Scientist: The target is a ubiquitin-like domain-containing protein from Hypocreales, possibly just one domain of it, and the binder is a nanobody.

Target: MADVPLQVISDNAVSERRITPSWTIGQLRAKLETVTGIPPAAQTLTLQAAPGAERIPIDAAGDDGIRLCAFPLVPYAELHCDKFVSAIFLA

Starting nanobody: QVQLQESGGGLVQAGGSLRLSCAASGSLSESDVMGWYRQAPGKEREFVATIGYVGIAAYADSVKGRFTISRDNAKNTVYLQMNSLKPEDTAVYYCAVYVYSPSSGPEYPDYWGQGTQVTVSS

Co-folded model of the target and the binder:
Amino acid sequence: MADVPLQVISDNAVSERRITPSWTIGQLRAKLETVTGIPPAAQTLTLQAAPGAERIPIDAAGDDGIRLCAFPLVPYAELHCDKFVSAIFLA
Amino acid sequence: QVQLQESGGGLVQAGGSLRLSCAASGSLSESDVMGWYRQAPGKEREFVATIGYVGIAAYADSVKGRFTISRDNAKNTVYLQMNSLKPEDTAVYYCAVYVYSPSSGPEYPDYWGQGTQVTVSS
Repeated sequence: MADVPLQVISDNAVSERRITPSWTIGQLRAKLETVTGIPPAAQTLTLQAAPGAERIPIDAAGDDGIRLCAFPLVPYAELHCDKFVSAIFLA
Repeated sequence: QVQLQESGGGLVQAGGSLRLSCAASGSLSESDVMGWYRQAPGKEREFVATIGYVGIAAYADSVKGRFTISRDNAKNTVYLQMNSLKPEDTAVYYCAVYVYSPSSGPEYPDYWGQGTQVTVSS
């Protein structure tokens, strides 16, 4: 199973990263921390598979054991990695 | 090499339903993504829906809630169930497959079907 290039998008950066479809979501989060500086627990992950597609949450099931090949990993799809900060912590 | 054959298009009244099918011949893998695009007269081809191997799908905002993409991996076939059709859905619908190659540059889908016409009358 070949790696897939995705455009990883965070607040201040866009970078192309090779993503292994057999990784779990948990493994992806660990890789994204080294790229974005966002801790895994604070990552909100959405995928836009093609121009004009909806952004779908890849972390909505709450199961970080799901493998990435479950999702439509189109080459150069946008993987958005946004930092979530709970309102409790901001208060 | 992948060859795609669409079927199921036709003329339907607004509010009606159609089900498109697309059979793929050739070798597909678990990483190959299938989808549907459409092109209305005088417009650019636009994304409709895509689906990964195990059935997780993404849709264009304009069709979400009305269209459902599904995939039968045993038959190498992707389907598009189109409900609550509107005149604006009138287009040629194309089946498409992304076959990732590490040495290829980024493009739209690698393989396209011939297209099937969907016409929604008011």

Where is the site?

Colleague: It is mostly loops, including the target's hydrophobic stretch from Ala70 to Pro75, its N-terminus and the region around Glu54. Numbering is sequential along each chain, without an antibody scheme. Nothing here is measured: structures and effects alike are computed.

Scientist: Is Tyr100Phe, in CDR3, likely to make the binder stickier?

Colleague: No, likely less sticky. The tyrosine lies against target Ala2, Asp3 and Pro5, while the mutant has no reliable pose. Only the hydroxyl is removed, which suggests it matters.

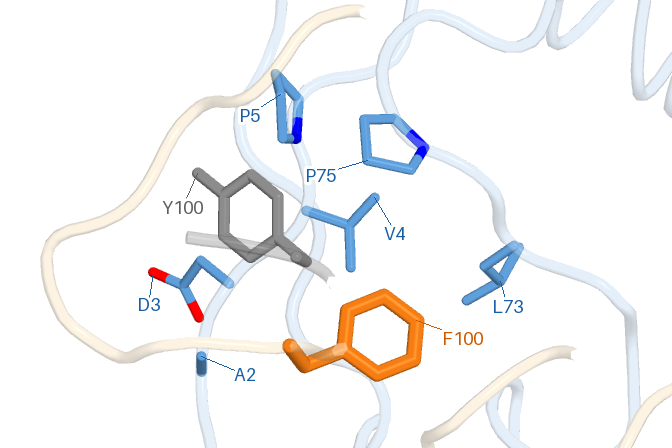
Tyr100Phe near target Ala2, Asp3 and Pro5, with the old side chain gray, the new orange and target residues blue. In every panel, a dashed line is a polar contact in that particular model; the text follows the consensus of the predictions, so the two can differ.

Scientist: Is weaker binding predicted for Tyr108Phe, also in CDR3?

Colleague: No, comparable binding is predicted. Neither ring holds a steady target contact, so this hydroxyl seems dispensable.

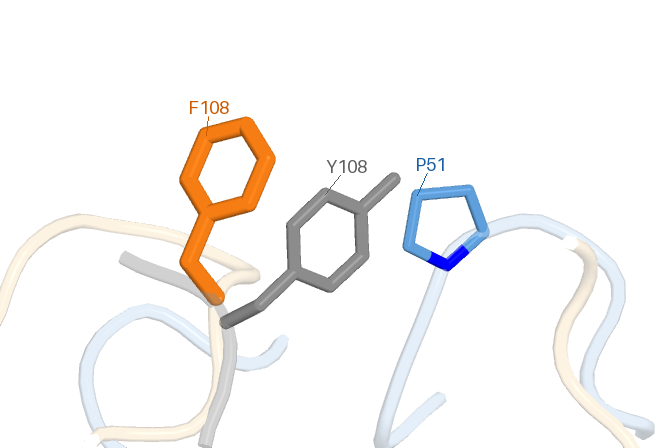
Tyr108Phe with target Pro51.

Scientist: How does binding shift, if at all, with Pro106Tyr in CDR3?

Colleague: The prediction shifts sharply downward. The proline only grazes target Tyr76, yet the mutant cannot be placed confidently. Proline's rigidity may shape the loop, or tyrosine may be too bulky.

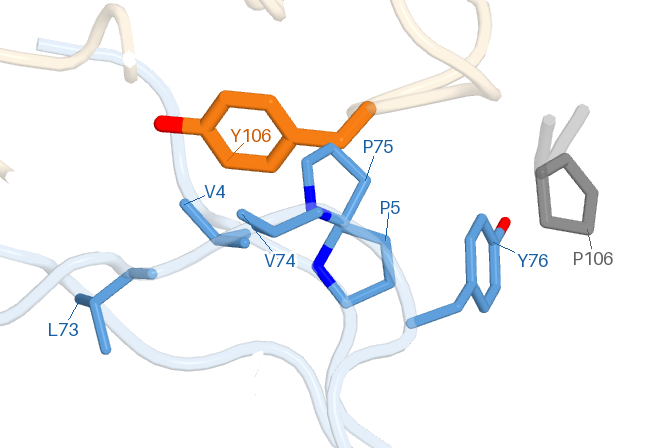
Pro106Tyr laid onto the earlier design's pose, near target Val74, Pro75 and Tyr76.

Scientist: Is Ile56Leu, in CDR2, likely to make it stickier?

Colleague: No, likely far less sticky. The isoleucine rests on target Ala70, Phe71 and Pro72; with leucine, the pose becomes uncertain. Both are hydrophobic and equal in size, so branching probably matters.

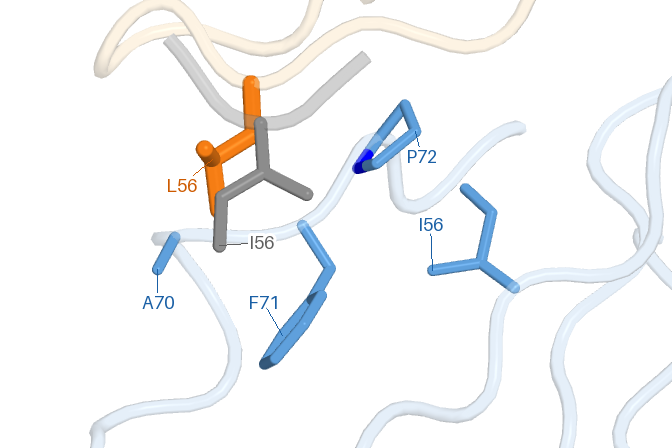
Binder Ile56Leu beside target Ala70, Phe71 and Pro72.

Scientist: Is weaker binding expected from Gly52Ser in CDR2?

Colleague: No, much better binding is expected. The glycine only brushes target Phe71 and Pro72, whereas serine nestles against both and hydrogen-bonds to the Ala70 backbone. A small hydroxyl apparently fills the gap while satisfying a polar backbone group. Binder Ser31 also reaches target Met1, and binder Tyr100 trades its contact with target Ala2 for packing and a hydrogen bond at Leu73. This mutant becomes the working design.

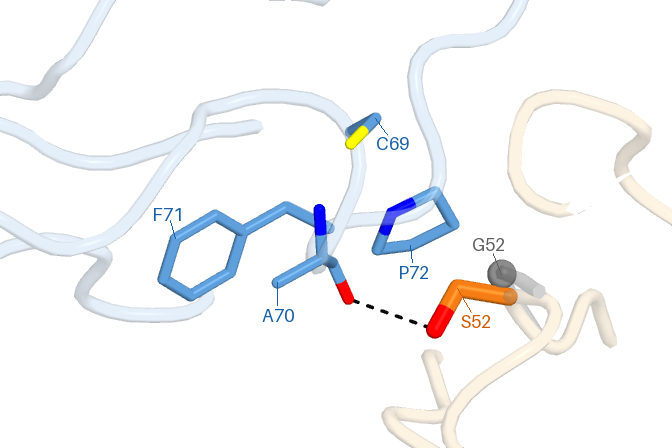
Binder Gly52Ser beside target Ala70, Phe71 and Pro72.

Scientist: How does binding shift with Tyr53Trp in CDR2 plus Asp110Glu in CDR3?

Colleague: It is predicted to shift upward, and both carry forward. Neither position steadily touches the target before or after, so contacts don't explain the gain, and neither substitution can be credited alone.

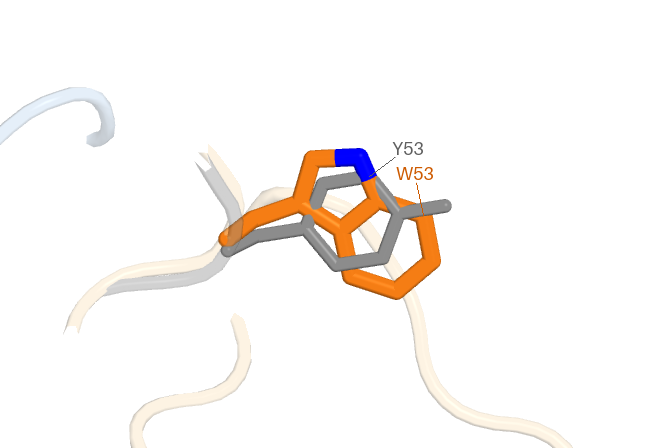
Tyr53Trp, with no target residue close enough to draw.

Scientist: Is Gly105Ser, in CDR3, likely to make it stickier?

Colleague: No, likely unchanged. Neither residue engages the target, and the working design keeps glycine.

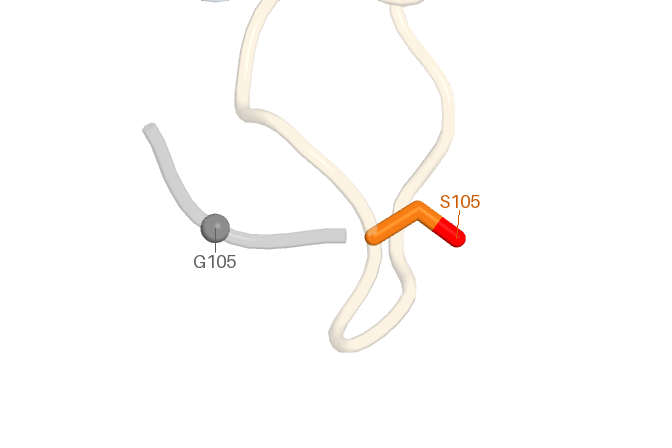
Gly105Ser, with the old binder laid onto the new pose and no target residue close enough to draw.

Scientist: Is weaker binding predicted for Ser101Leu in CDR3?

Colleague: No, similar binding is predicted. Both side chains merely skim target Ala2. A salt bridge appears between binder Glu30 and target Arg67, without evident benefit, and serine stays.

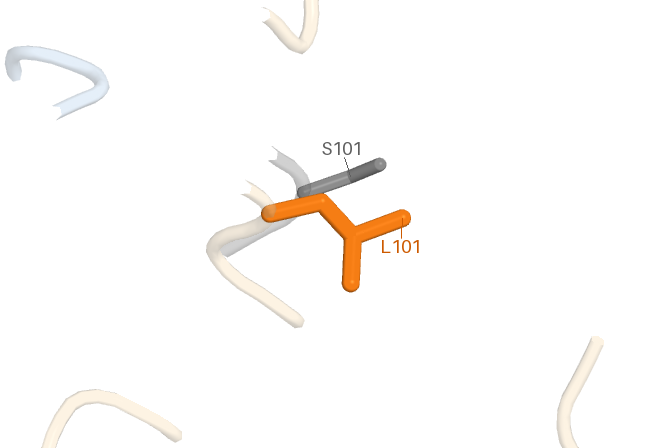
Ser101Leu, with no target residue near enough to show.

Scientist: How does binding shift with Val33Ile in CDR1 plus Ser52Thr in CDR2?

Colleague: The prediction drops steeply. Both original residues touch target Pro72, with the serine also meeting Phe71 and bonding to Ala70, but the mutant has no dependable pose. Each substitution adds a carbon, so either or both could crowd a snug fit.

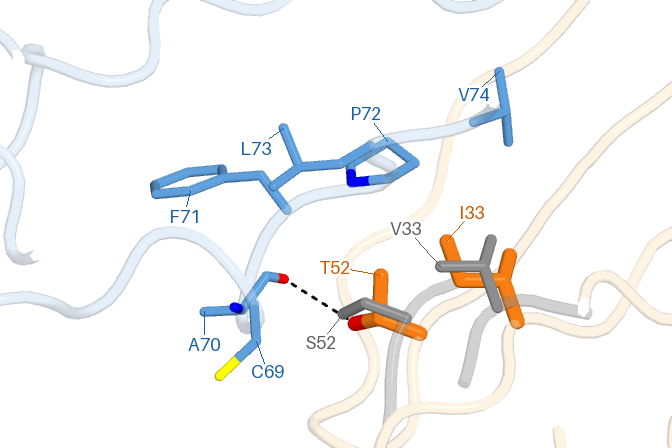
Val33Ile and Ser52Thr around target Ala70, Phe71 and Pro72.

Scientist: Is Ser104Gly, in CDR3, likely to make it stickier?

Colleague: No, likely about the same, so it isn't kept. Neither residue makes a lasting target contact, although binder Glu30 again pairs with target Arg67.

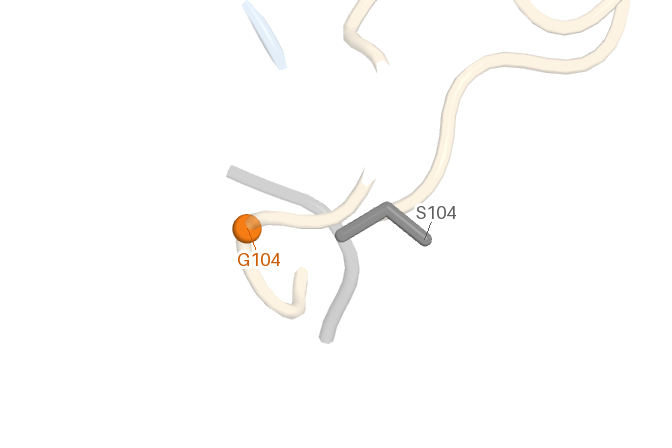
Ser104Gly, with no target residue within drawing range.

Scientist: Is weaker binding expected from Ser29Gly in CDR1?

Colleague: No, better binding is expected, and it joins the working design. Neither residue steadily contacts the target, but binder Asp61 now meets target Gly52, and binder Glu30 bridges to target Arg67. That bridge also appears in mutants with no gain, so it is a doubtful explanation. Glycine's flexibility may let the loop settle differently.

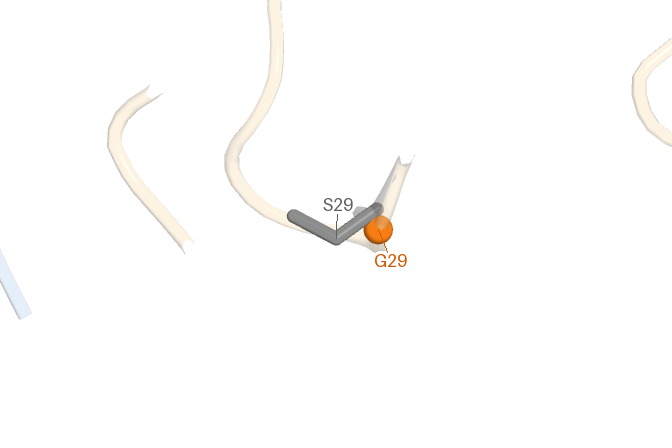
Ser29Gly, with no target residue close enough to draw.

Scientist: How does binding shift with Ala58Asp in CDR2?

Colleague: It is predicted to fall a long way. The alanine sits against target Ile56, and aspartate leaves no convincing pose. Pressing a charge against a hydrophobic side chain is probably costly, and the target's nearby Glu54 may repel it.

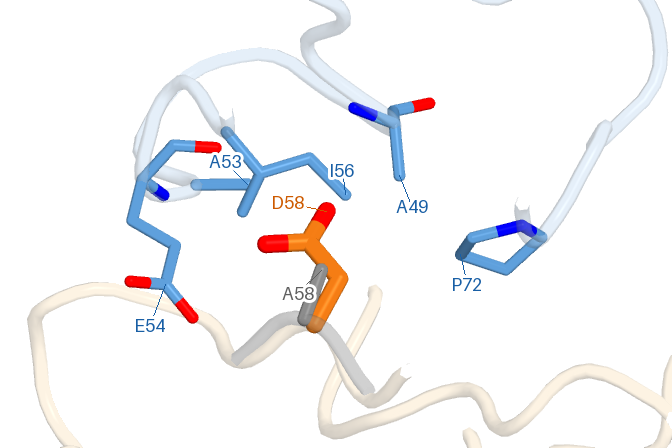
Ala58Asp laid onto the earlier design's pose, near target Glu54 and Ile56.

Scientist: Is Ile51Met in CDR2 plus Tyr100Arg in CDR3 likely to make it stickier?

Colleague: No, likely far less sticky. Binder position 51 grazes target Pro72 either way. In the working design, Tyr100 contacts target Val4, Pro21, Leu73 and Pro75, hydrogen-bonds to the Leu73 backbone, and pairs backbones with Ala2. Arginine keeps only the Val4 contact and Leu73 bond, and binder Asp61 leaves target Gly52. A flexible, charged chain plausibly suits this hydrophobic patch poorly, though methionine may share the blame.

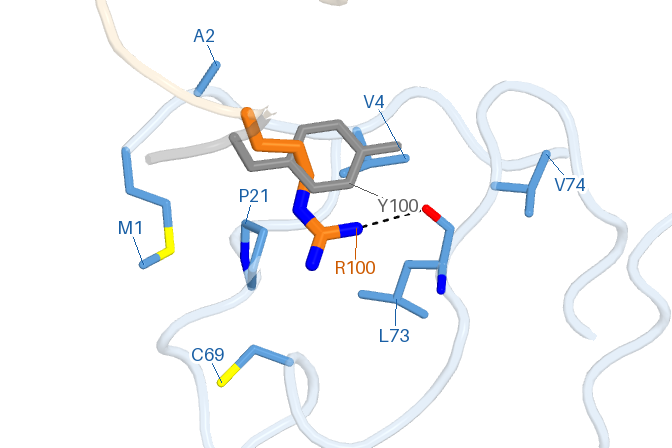
Tyr100Arg among target Ala2, Val4, Pro21 and Leu73.

Scientist: Is weaker binding predicted for Ile51Arg alone?

Colleague: Yes, weaker binding is predicted. Either residue hardly reaches target Pro72, but the neighbors rearrange. Binder Ser52 and Ile56 gain hydrogen bonds to the backbones of target Cys69 and Ala70, respectively, while both lose Pro72, and binder Val54 loses Ala70. The isoleucine may brace CDR2 for packing that those bonds cannot replace.

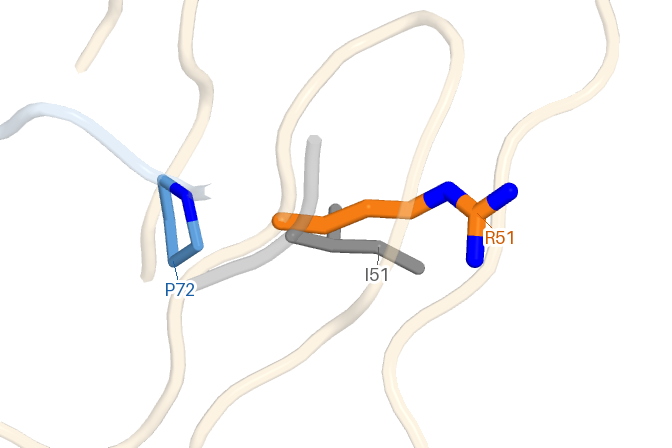
Ile51Arg near target Pro72.

Scientist: How does binding shift with Tyr100Trp plus Ser103Phe, both in CDR3?

Colleague: The prediction shifts downward. Tryptophan touches target Ala2, Val4 and Pro21 but loses Leu73, Pro75 and both of tyrosine's hydrogen bonds. Phenylalanine gives up serine's contact and hydrogen bond with target Met1. Binder Tyr108 picks up target Val4, apparently too little to compensate. Either substitution could be responsible.

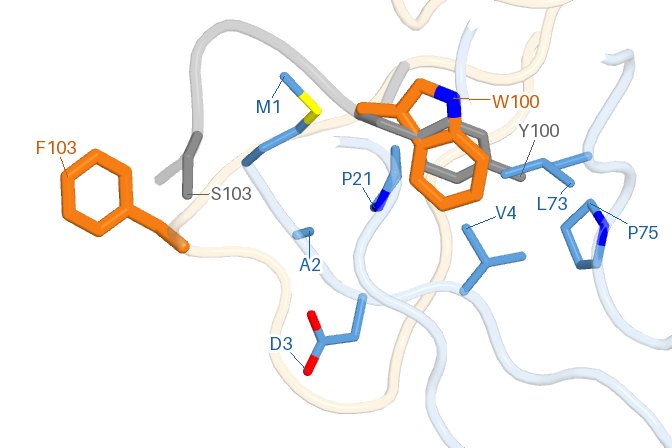
Tyr100Trp and Ser103Phe near target Met1, Ala2, Val4 and Leu73.

Scientist: Is Thr50Ile, in CDR2, likely to make it stickier?

Colleague: No, likely less sticky. Both residues lie against target Pro72 and Val74, so the local contacts don't explain it. Binder Asp61 loses target Gly52, perhaps because the extra bulk nudges the pose.

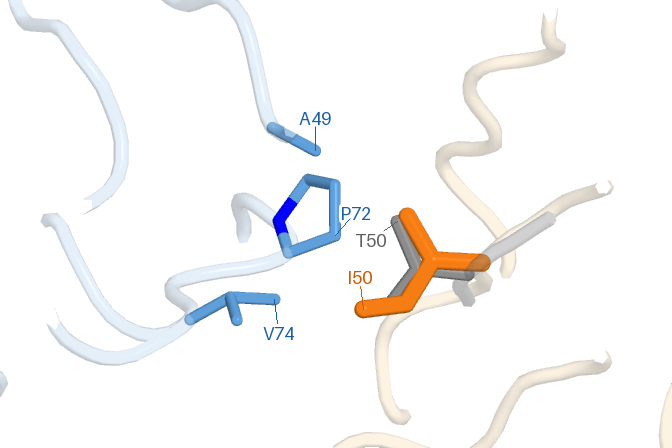
Thr50Ile beside target Pro72 and Val74.

Scientist: Is weaker binding expected from Val33Ala in CDR1?

Colleague: Yes, weaker binding is expected. Valine presses against target Pro72 and Leu73, which alanine scarcely reaches, and binder Asp61 again loses target Gly52. The smaller side chain probably leaves a gap.

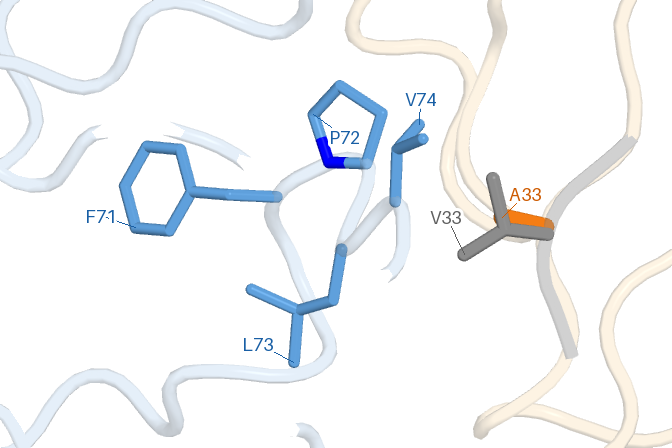
Val33Ala beside target Pro72 and Leu73.

Scientist: Which design comes out best overall?

Colleague: The one carrying Ser29Gly, Gly52Ser, Tyr53Trp and Asp110Glu. It is predicted to bind far better than the start, with a confidently modelled interface.

Final nanobody: QVQLQESGGGLVQAGGSLRLSCAASGSLGESDVMGWYRQAPGKEREFVATISWVGIAAYADSVKGRFTISRDNAKNTVYLQMNSLKPEDTAVYYCAVYVYSPSSGPEYPEYWGQGTQVTVSS

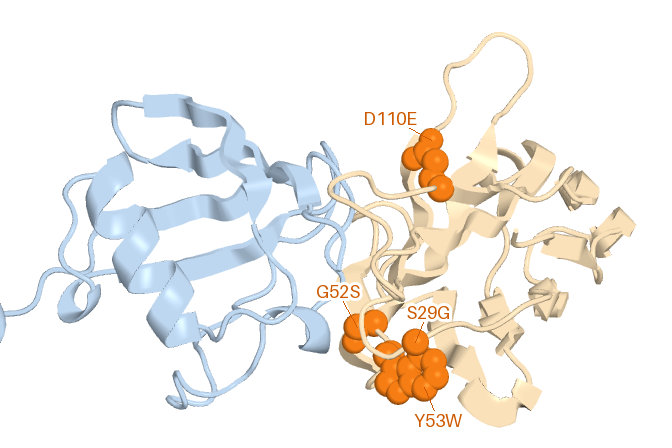
The final complex, with the target pale blue, the binder pale orange and side chains that differ from the start as orange spheres.

Scientist: So what does this target want from a binder?

Colleague: The predictions favor a close fit around target Pro72, from binder Val33, Thr50 and Ile56, all branched next to the backbone, and Ser52, whose small hydroxyl reaches the target's Ala70 backbone. They favor tyrosine at binder position 100, offering a ring to the hydrophobic patch and a hydrogen bond to target Leu73, and small, nonpolar Ala58 against target Ile56.

Binder Tyr98 also covers target Val74 and Pro75, Phe47 meets target Ala49, Ala50 and Ala53, and Tyr59 and Lys64 hold target Glu54, though none of these is varied. Away from the contacts, the predictions favor keeping binder Gly29, Ile51, Pro106 and the Trp53 and Glu110 pair. They disfavor charge at binder positions 51 and 58, and changes of size or branching around target Pro72, even conservative-looking ones, once that space is filled.